Mutations at a nanobody interface on a plant COX assembly mitochondrial protein

The surface that the binder covers is mostly helical: a nonpolar strip of aromatic and aliphatic side chains, with acidic residues along one side and lysines along the other. It belongs to the COX assembly mitochondrial protein from Euphyllophyta, and the sequence studied may be a single domain of it. The binder is a nanobody of 124 residues. Every structure and every binding outcome described here is computed; none is measured. Numbering runs sequentially along each chain.

Target sequence: MHPPLTLHKHPACAEIIQEFVKCHEDHPIAKFFGKCTNLKIKLDKCFRLEKEMKRKANFEQSKKMQERLKAQRAARKAQASENPIPE

Starting binder sequence: QVQLVESGGGLVQAGGSLRLSCAASGRILMIIAMGWFRQAPGKEREFVAAITWSRGRTYYADSVKGRFTISRDNAKNTVYLQMNSLKPEDTAVYYCAAPLIVQGPGGTTVDDYWGQGTQVTVSS

Predicted starting complex, target first:
Amino acid sequence: MHPPLTLHKHPACAEIIQEFVKCHEDHPIAKFFGKCTNLKIKLDKCFRLEKEMKRKANFEQSKKMQERLKAQRAARKAQASENPIPE
Amino acid sequence: QVQLVESGGGLVQAGGSLRLSCAASGRILMIIAMGWFRQAPGKEREFVAAITWSRGRTYYADSVKGRFTISRDNAKNTVYLQMNSLKPEDTAVYYCAAPLIVQGPGGTTVDDYWGQGTQVTVSS
Repeated sequence: MHPPLTLHKHPACAEIIQEFVKCHEDHPIAKFFGKCTNLKIKLDKCFRLEKEMKRKANFEQSKKMQERLKAQRAARKAQASENPIPE
Repeated sequence: QVQLVESGGGLVQAGGSLRLSCAASGRILMIIAMGWFRQAPGKEREFVAAITWSRGRTYYADSVKGRFTISRDNAKNTVYLQMNSLKPEDTAVYYCAAPLIVQGPGGTTVDDYWGQGTQVTVSS
């Protein structure tokens, strides 16, 4: 069997996804959707943590980009002052 | 924007057959399982049948074993319930349900999804 695309998209949560799938494969009819609730909660927390880590990383990348642009503008302004228009 | 949509319900005489379908639509990353529940007036919702998506294992309530068959079409994200030898006590609203991993506007989530139900009425 090929692993689902979901495992590749969420590698940090892959083990929990596999446990959740296995729980649903193994449990009796009468408790089909309720038996695996602890794993559902654990998986939901994993997706939320992954999202927060991505948001934090994107914020830091954006901050570094803005700092780089500020430095670029300051360097161009300083260079323009060092090379004034001749009289 | 993820939906489960049932179809195939209706009125049938005792001893007859119906085939229900439930299609999952939207940005679905993974189907874990799909199944059917039913609720008759004045009764609690009860499990009917389920199929797991990865291995295709099937489960049936004792009251429907030998008469109902659940199957899936992975390519269409659809589950089917073939209901044979129908009895008046099978009369109920049939609901499709599935634990899904989906891509929502706020990111990936996992939850149990339910359809709106389809009426099956078996006349004597």

In the starting model, CDR1 and CDR3 share the nonpolar strip. Binder M30 lies against target P4, T6, I17 and V21, and binder I32 against target F20, V21 and H24. Binder V110 in CDR3 sits among target F20, K40, L43, D44 and F47, while I101 meets target T6 and F47. Polar contacts surround this core. In CDR2, binder T52, R55, R57 and Y59 gather around target E25 and D26; in CDR3, binder D111 and D112 pair with target K40, and Q103 hydrogen-bonds to target K9. Two framework residues, binder F37 and F47, touch target F33 and I29. This design is the first reference, and each trial is compared with the reference current at that point.

The first trial combines I32L/T108E/D111N. After these mutations, the binder is predicted to show a loss in affinity relative to the reference, which stays unchanged. In the reference, I32 packs against target F20, V21 and H24, T108 hydrogen-bonds to target H10 and touches target F47, and D111 forms a salt bridge with target K40. The variant has no reliably modelled pose, so its new contacts cannot be read. One possible cost is the charge that T108E places beside the aromatic ring of target F47, but the three changes are not separated.

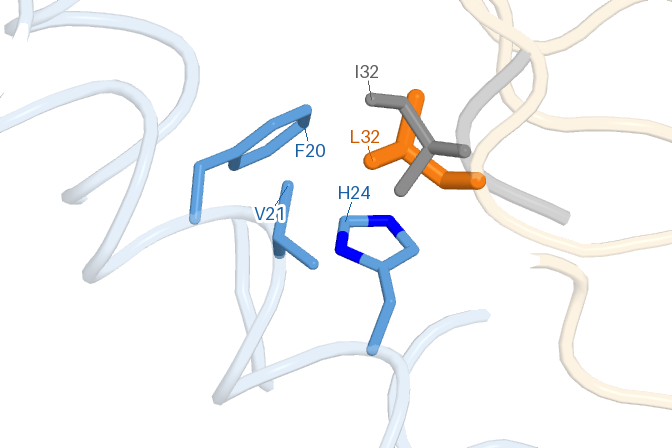
Close-up of I32L near target F20, V21 and H24, with the old side chain in gray, the new one in orange and the target's residues in blue. Only one of the repeated predictions is pictured each time, with dashes for its possible hydrogen bonds; the text goes by what most predictions agree on, which may be fewer bonds.

Next comes Y59K/G106S. If this pair is tested, it should come out level with the reference, according to the prediction, and the reference is kept. Y59, in CDR2, uses its side chain to hydrogen-bond to the backbone of target E25. K59 gives that up and rests against target P28 and I29 instead. In CDR3, the backbone hydrogen bond from position 106 to target K51 survives the change from G to S. The new nonpolar contact made by the long lysine chain probably offsets the lost hydrogen bond.

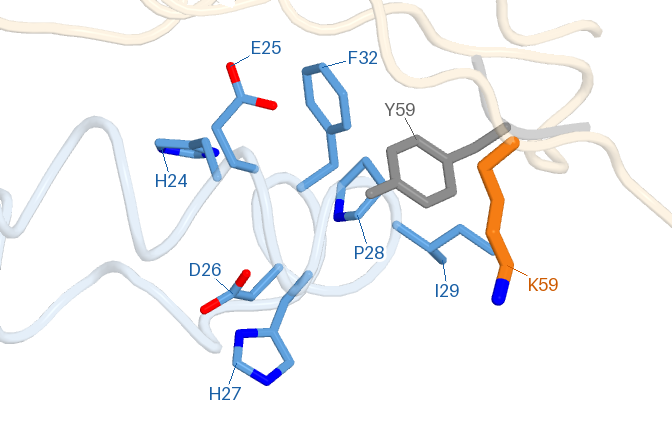
Close-up of Y59K near target E25, P28 and I29.

The third trial is A50Q/V110W. The predicted binding call for this pair against the target is a loss, and the reference stands. A50, in CDR2, has no steady target contact, whereas V110 is central to CDR3 and packs on target F20, K40, L43, D44 and F47. Neither new side chain can be placed with confidence. W is far larger than V, so crowding at position 110 is a plausible cause, though A50Q may also contribute.

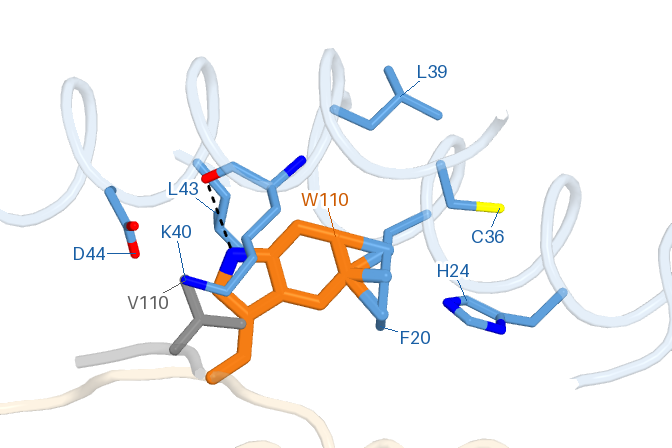
Close-up of V110W near target F20, K40, L43 and D44.

The fourth trial tests I32L/A98I/I101V. With these mutations in place, the target is predicted to be engaged worse than by the reference, which carries on as before. I32 covers target F20, V21 and H24, I101 packs on target T6 and F47, and A98 makes no steady contact. The model does not settle on a dependable pose for the variant. V is smaller than I, so I101V may leave less nonpolar surface against target F47; the roles of I32L and A98I remain unresolved.

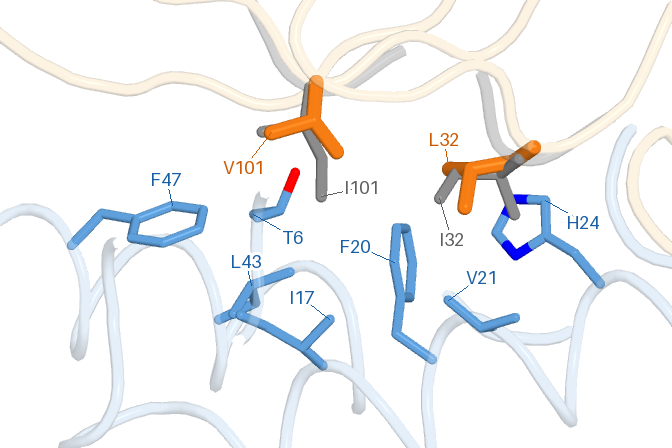
Close-up of I32L and I101V near target F20, V21, H24, T6 and F47.

The fifth trial brings together G35S/P99L/V110L. After these mutations, the binder is expected to show a loss in affinity relative to the reference, and none of them is kept. G35, in CDR1, touches nothing steadily on the target; P99 packs on target H24; V110 fills its place among target F20, K40, L43, D44 and F47. The variant's contacts are too uncertain to interpret. L is somewhat larger than V, so position 110 may again be short of room, but the trial does not isolate that mutation.

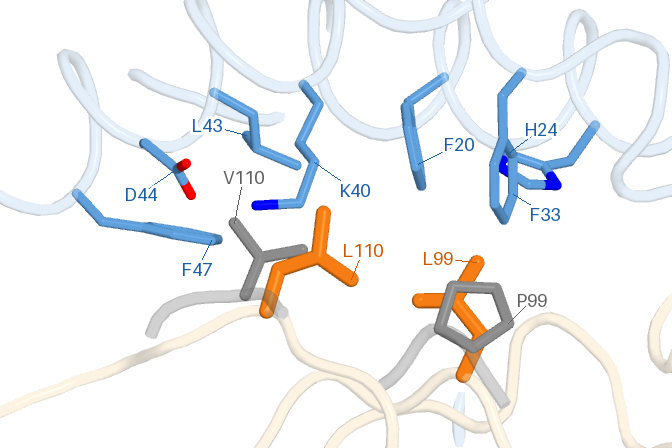
Close-up of V110L and P99L near target F20, L43, F47 and H24.

The sixth trial is M30H/A98F. If the pair is tested, it should come out behind the reference, by the model's prediction, so M30 and A98 remain. M30 is a CDR1 residue whose nonpolar chain lies against target P4, T6, I17 and V21. A98, in CDR3, has no steady contact to lose. No trustworthy arrangement emerges for H30 or F98. The more polar H is probably a poorer match for target I17 and V21, although A98F could share the blame.

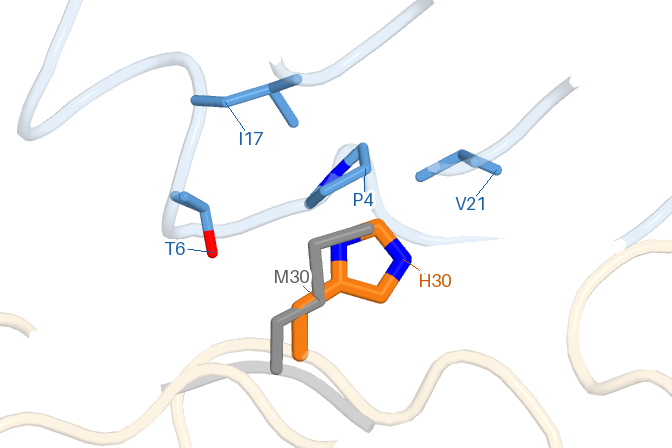
Close-up of M30H near target P4, T6, I17 and V21.

The seventh trial is A50D/I101F. The predicted binding call against the target is no change, and the reference is retained. D50 gains contacts with target P28 and I29, including a hydrogen bond to the backbone of I29. F101 reaches beyond target T6 and F47 to I17, F20 and L43 as well. At the same time, the neighboring V110 loses its contacts with target K40, D44 and F47. The larger aromatic ring at 101 likely gains packing at the expense of V110, which would fit an even result.

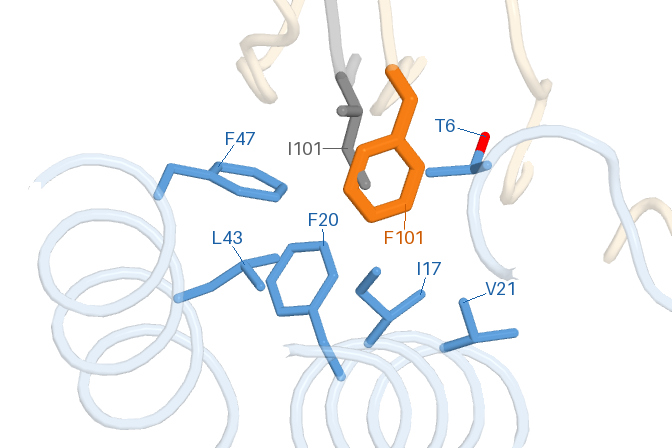
Close-up of I101F near target T6, I17, F20, L43 and F47.

The eighth trial is I32G/T52L. With both mutations in place, the target is predicted to be engaged worse than by the reference, which does not change. I32 supplies nonpolar packing on target F20, V21 and H24, and T52 both hydrogen-bonds to and packs on target E25. The variant's pose is not reliable enough to show what replaces these contacts. G has no side chain with which to cover target F20 and V21, a likely reason for the loss; the contribution of T52L is unknown.

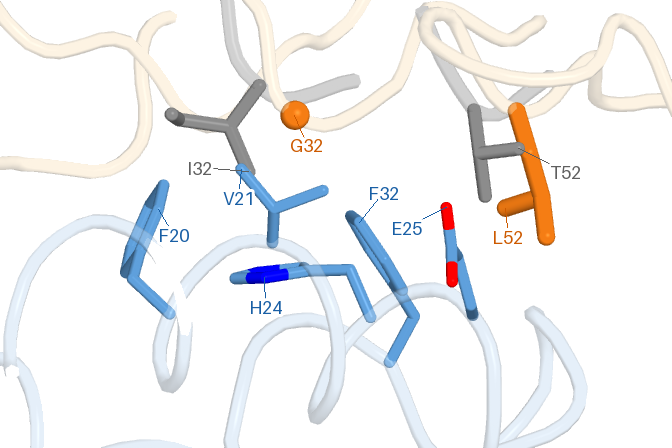
Close-up of T52L and I32G near target E25, F20, V21 and H24.

The ninth trial combines L29Q/G56Q/V110P. After these mutations, the binder is predicted to show a large loss in affinity relative to the reference, and all three are dropped. The backbone of L29 hydrogen-bonds to target T6, G56 makes no steady contact, and V110 packs on target F20, K40, L43, D44 and F47. The variant has no well-defined pose. P is more rigid than V and may disturb the CDR3 loop that presents position 110, but the other two changes cannot be excluded as causes.

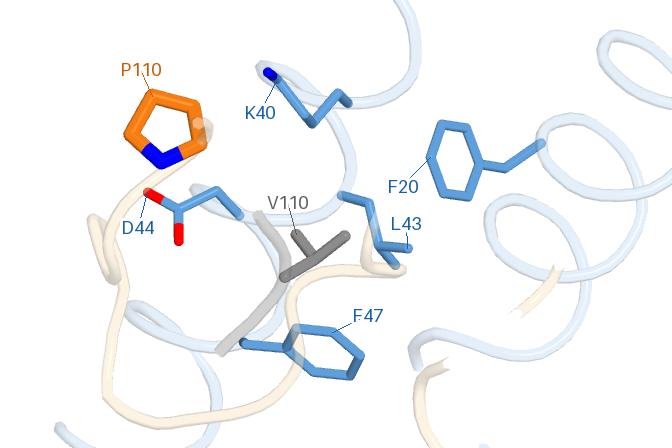
Close-up of V110P, with the variant laid onto the earlier design's pose, near target F20, L43 and F47.

The tenth trial is G35D/R55S/R57Y. If the set is tested, it should come out far behind the reference, as predicted, and the reference remains in use. In CDR2, R55 makes a backbone hydrogen bond to target E25 and packs on it, while the side chain of R57 hydrogen-bonds to the backbone of E25 and forms a salt bridge with target D26. G35 has no steady contact. The new side chains cannot be positioned dependably. Removing two positive charges beside acidic E25 and D26 is a probable cost, with G35D as a possible further one.

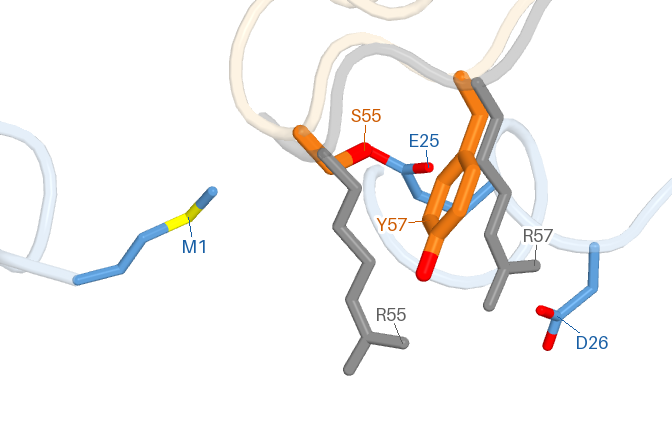
Close-up of R55S and R57Y, with the variant laid onto the earlier design's pose, near target E25 and D26.

The eleventh trial is Y59K/A98G/D112E. The predicted binding call against the target is no change, so the reference is still the starting binder. K59 replaces the tyrosine's hydrogen bond to the backbone of target E25 with packing on target I29. G98, like A98, makes no steady contact. D112 forms a salt bridge with target K40, but E112 has only faint contact with target K31 and K40. Binder F37 gains packing on target F32. These small gains and losses may balance.

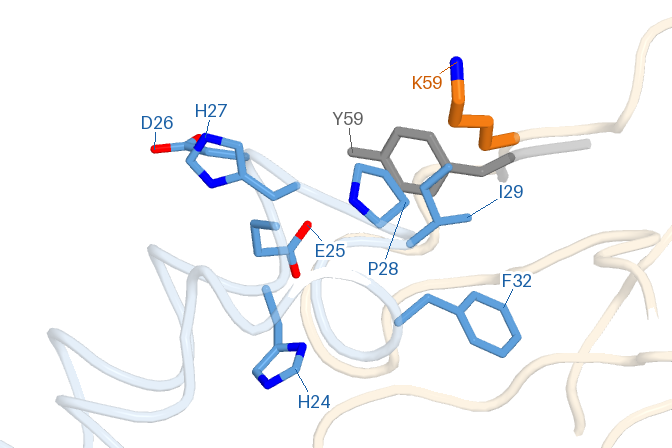
Close-up of Y59K near target E25, P28 and I29.

The twelfth trial is G35V/G106P/D111G. With these mutations in place, the target is predicted to be engaged worse than by the reference, which is left as it is. G106 makes a backbone hydrogen bond to target K51, D111 forms a salt bridge with target K40, and G35 has no steady contact. The resulting pose is too uncertain for a contact-by-contact comparison. P restricts the backbone and may disturb the bond to K51, but the trial does not separate this from the other two changes.

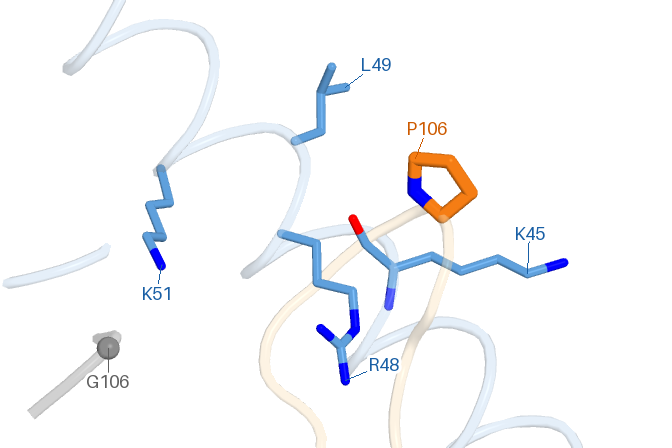
Close-up of G106P, with the variant laid onto the earlier design's pose, near target K45, R48, L49 and K51.

The thirteenth trial is I32L/P99S/T109S. After these mutations, the binder is predicted to show parity in affinity with the reference, and they are not carried forward. L32 keeps the packing of I32 on target F20, V21 and H24. S99 exchanges nonpolar contact with target H24 for hydrogen bonds to target H24 and K31. Position 109 has only marginal contact before and after. Elsewhere, binder S54 gains contact with target E25 and F37 with F32, while Y59 loses its hydrogen bond and V110 loses target D44 and F47. This exchange of contacts may explain the even result.

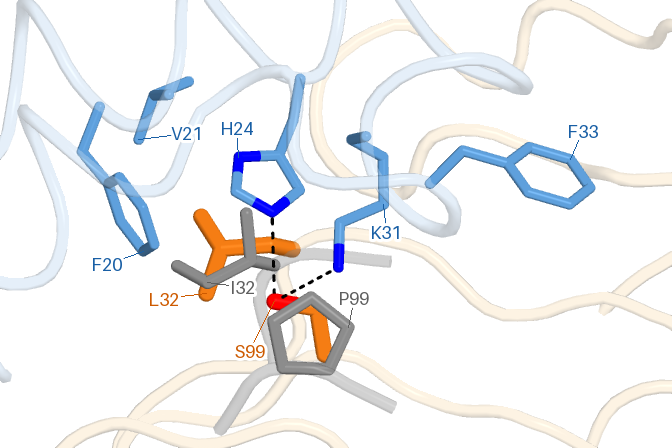
Close-up of I32L and P99S near target F20, V21, H24 and K31.

The fourteenth trial is L29H/I32K/D111P. If the set is tested, it should come out far behind the reference, the computation suggests, and it is set aside. L29 makes a backbone hydrogen bond to target T6, I32 packs on target F20, V21 and H24, and D111 forms a salt bridge with target K40. None of the replacements has a confidently modelled position. A positive charge from I32K is a poor match for nonpolar target F20 and V21, which may account for part of the loss.

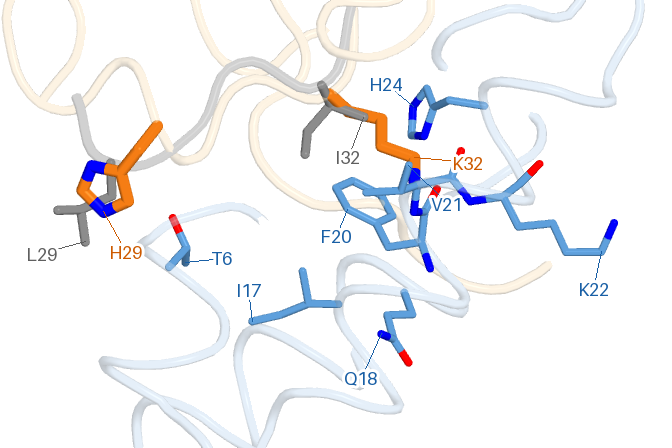
Close-up of I32K and L29H, with the variant laid onto the earlier design's pose, near target F20, V21, H24 and T6.

The fifteenth trial is Y59F/Q103E/D111T. The predicted binding call against the target is no change, and the reference keeps its place. F59 lacks the tyrosine's hydroxyl, loses the hydrogen bond to the backbone of target E25 and packs on target P28. E103 turns the hydrogen bond with target K9 into a salt bridge. T111 replaces the salt bridge to target K40 with slight contact. The charge pair gained at K9 may compensate for the one lost at K40.

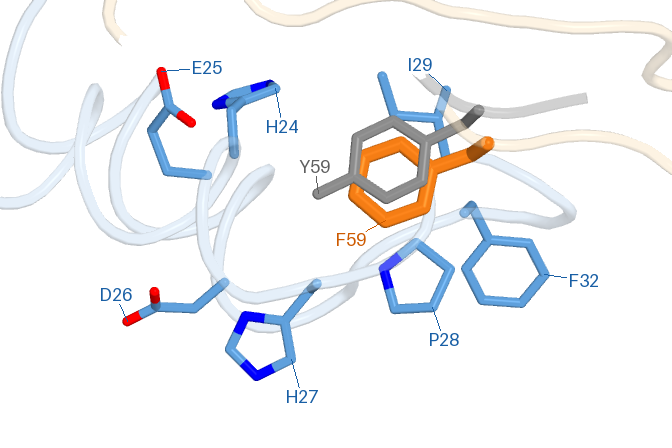
Close-up of Y59F near target E25, P28 and I29.

The sixteenth trial is I32L/A33S/A97I. With these mutations in place, the target is predicted to be engaged better than by the reference, so L32, S33 and I97 are carried forward in a new reference. L32 preserves the contacts with target F20, V21 and H24. S33, in CDR1, only grazes target K31 and F32, but I97, in CDR3, packs on target F32, where A97 had no steady contact. Binder F37 and P99 also reach F32, while Y59 loses its hydrogen bond to target E25. Added nonpolar cover on F32 is a plausible reason for the gain, without assigning it to one mutation.

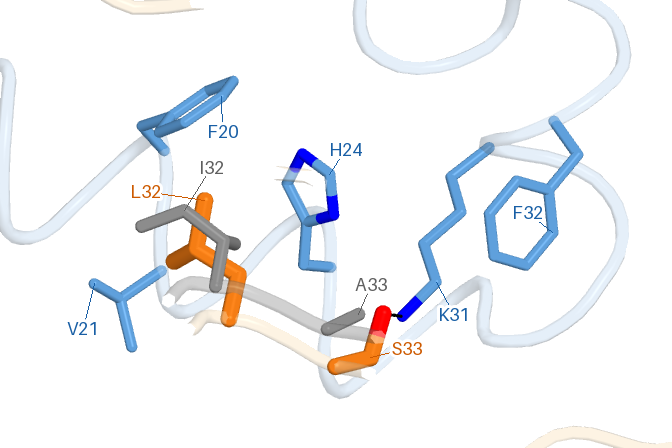
Close-up of I32L and A33S near target F20, V21, H24, K31 and F32.

The seventeenth trial, built on that design, is T52L/I97V. After both mutations, the binder is predicted to show a gain in affinity over the reference, and L52 and V97 join L32 and S33 in the next one. T52 packs on target E25; L52 does so too and adds target P28. V97 keeps the contact with target F32. Binder R55 loses its packing on E25. The larger nonpolar chain of L52 probably helps by covering P28, though I97V is not tested separately.

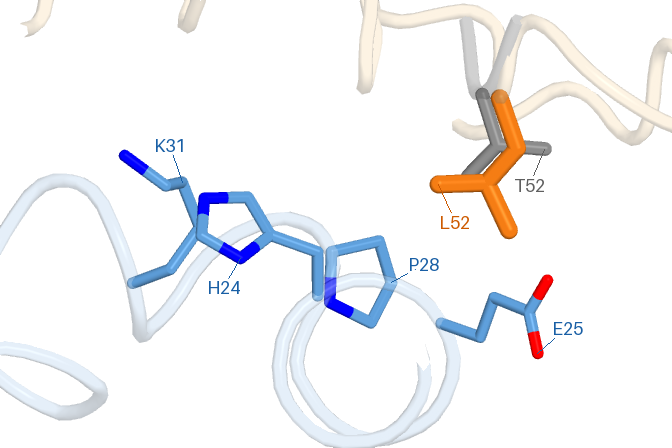
Close-up of T52L near target E25 and P28.

The eighteenth trial is Y59S/V97I/T109M. If the set is tested, it should come out ahead of the reference, again as a prediction, and all three mutations are adopted. S59 contacts target I29 where Y59 touched P28, I97 still packs on target F32, and M109 makes no steady contact. Binder S33 gains a hydrogen bond to target K31, and binder F47 adds packing on target F32 and F33. Binder P99 loses contact with K31, and D112 loses its salt bridge there. More aromatic contact through binder F47 may favor the variant, but which mutation brings it about is unclear.

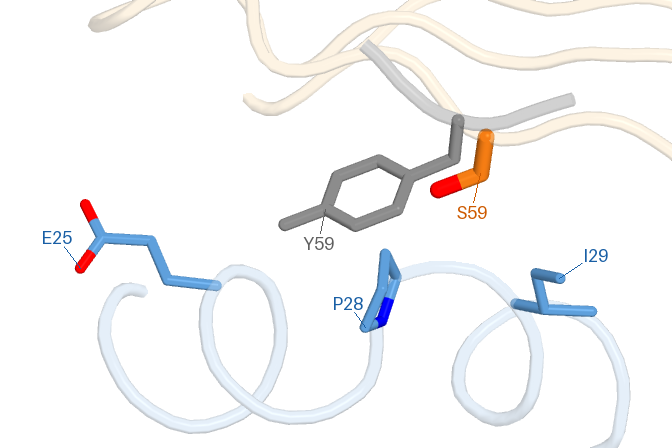
Close-up of Y59S near target E25, P28 and I29.

The design from the eighteenth trial is the overall best and is predicted to bind far better than the starting binder. It differs from the start by I32L, A33S, T52L, Y59S, A97I and T109M. Confidence in its modelled interface is moderate.

Final binder sequence: QVQLVESGGGLVQAGGSLRLSCAASGRILMILSMGWFRQAPGKEREFVAAILWSRGRTSYADSVKGRFTISRDNAKNTVYLQMNSLKPEDTAVYYCIAPLIVQGPGGTMVDDYWGQGTQVTVSS

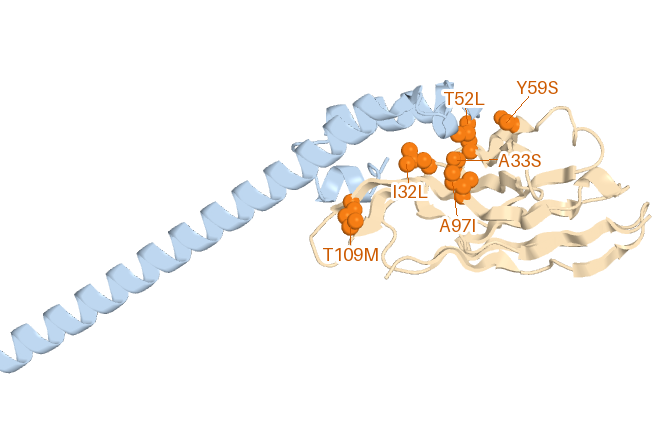
The whole final complex, with the target in pale blue, the binder in pale orange, and the side chains that differ from the start shown as orange spheres.

Taken together, the predictions favor a binder with a nonpolar center and a selective polar rim. Position 32 suits I or L against target F20, V21 and H24; G and K there appear only in losing combinations. Position 110 favors V, since W, L and P all accompany losses, and position 30 is best left as M. At 101, I is the safe choice and F is tolerated, while V occurs only in a loss. Position 97 favors I or V against target F32, and framework F37 and F47 add aromatic contact nearby. L52 can extend the nonpolar cover, although it also appears in a losing trial with I32G.

Around this center, Q103 or E103 suits target K9, and D111 offers a useful charge to K40, although T111 is tolerated when E103 is present. T108 serves target H10 and F47, and G106 can become S but is a doubtful place for P. Position 59 is permissive: K and F leave the prediction level, and S belongs to the best design. R55 and R57 are prudent to keep, because their joint replacement accompanies a large loss, even though the final model lists no contact for either. G35 also deserves caution: S, D and V there all fall in losing sets, and the contacts do not say why. The main things to avoid are charge against the F20 and V21 surface, oversized or rigid residues at 110, and loss of the positive charges near E25 and D26. Because most mutations are tested together, these remain preferences of the model, not proven rules.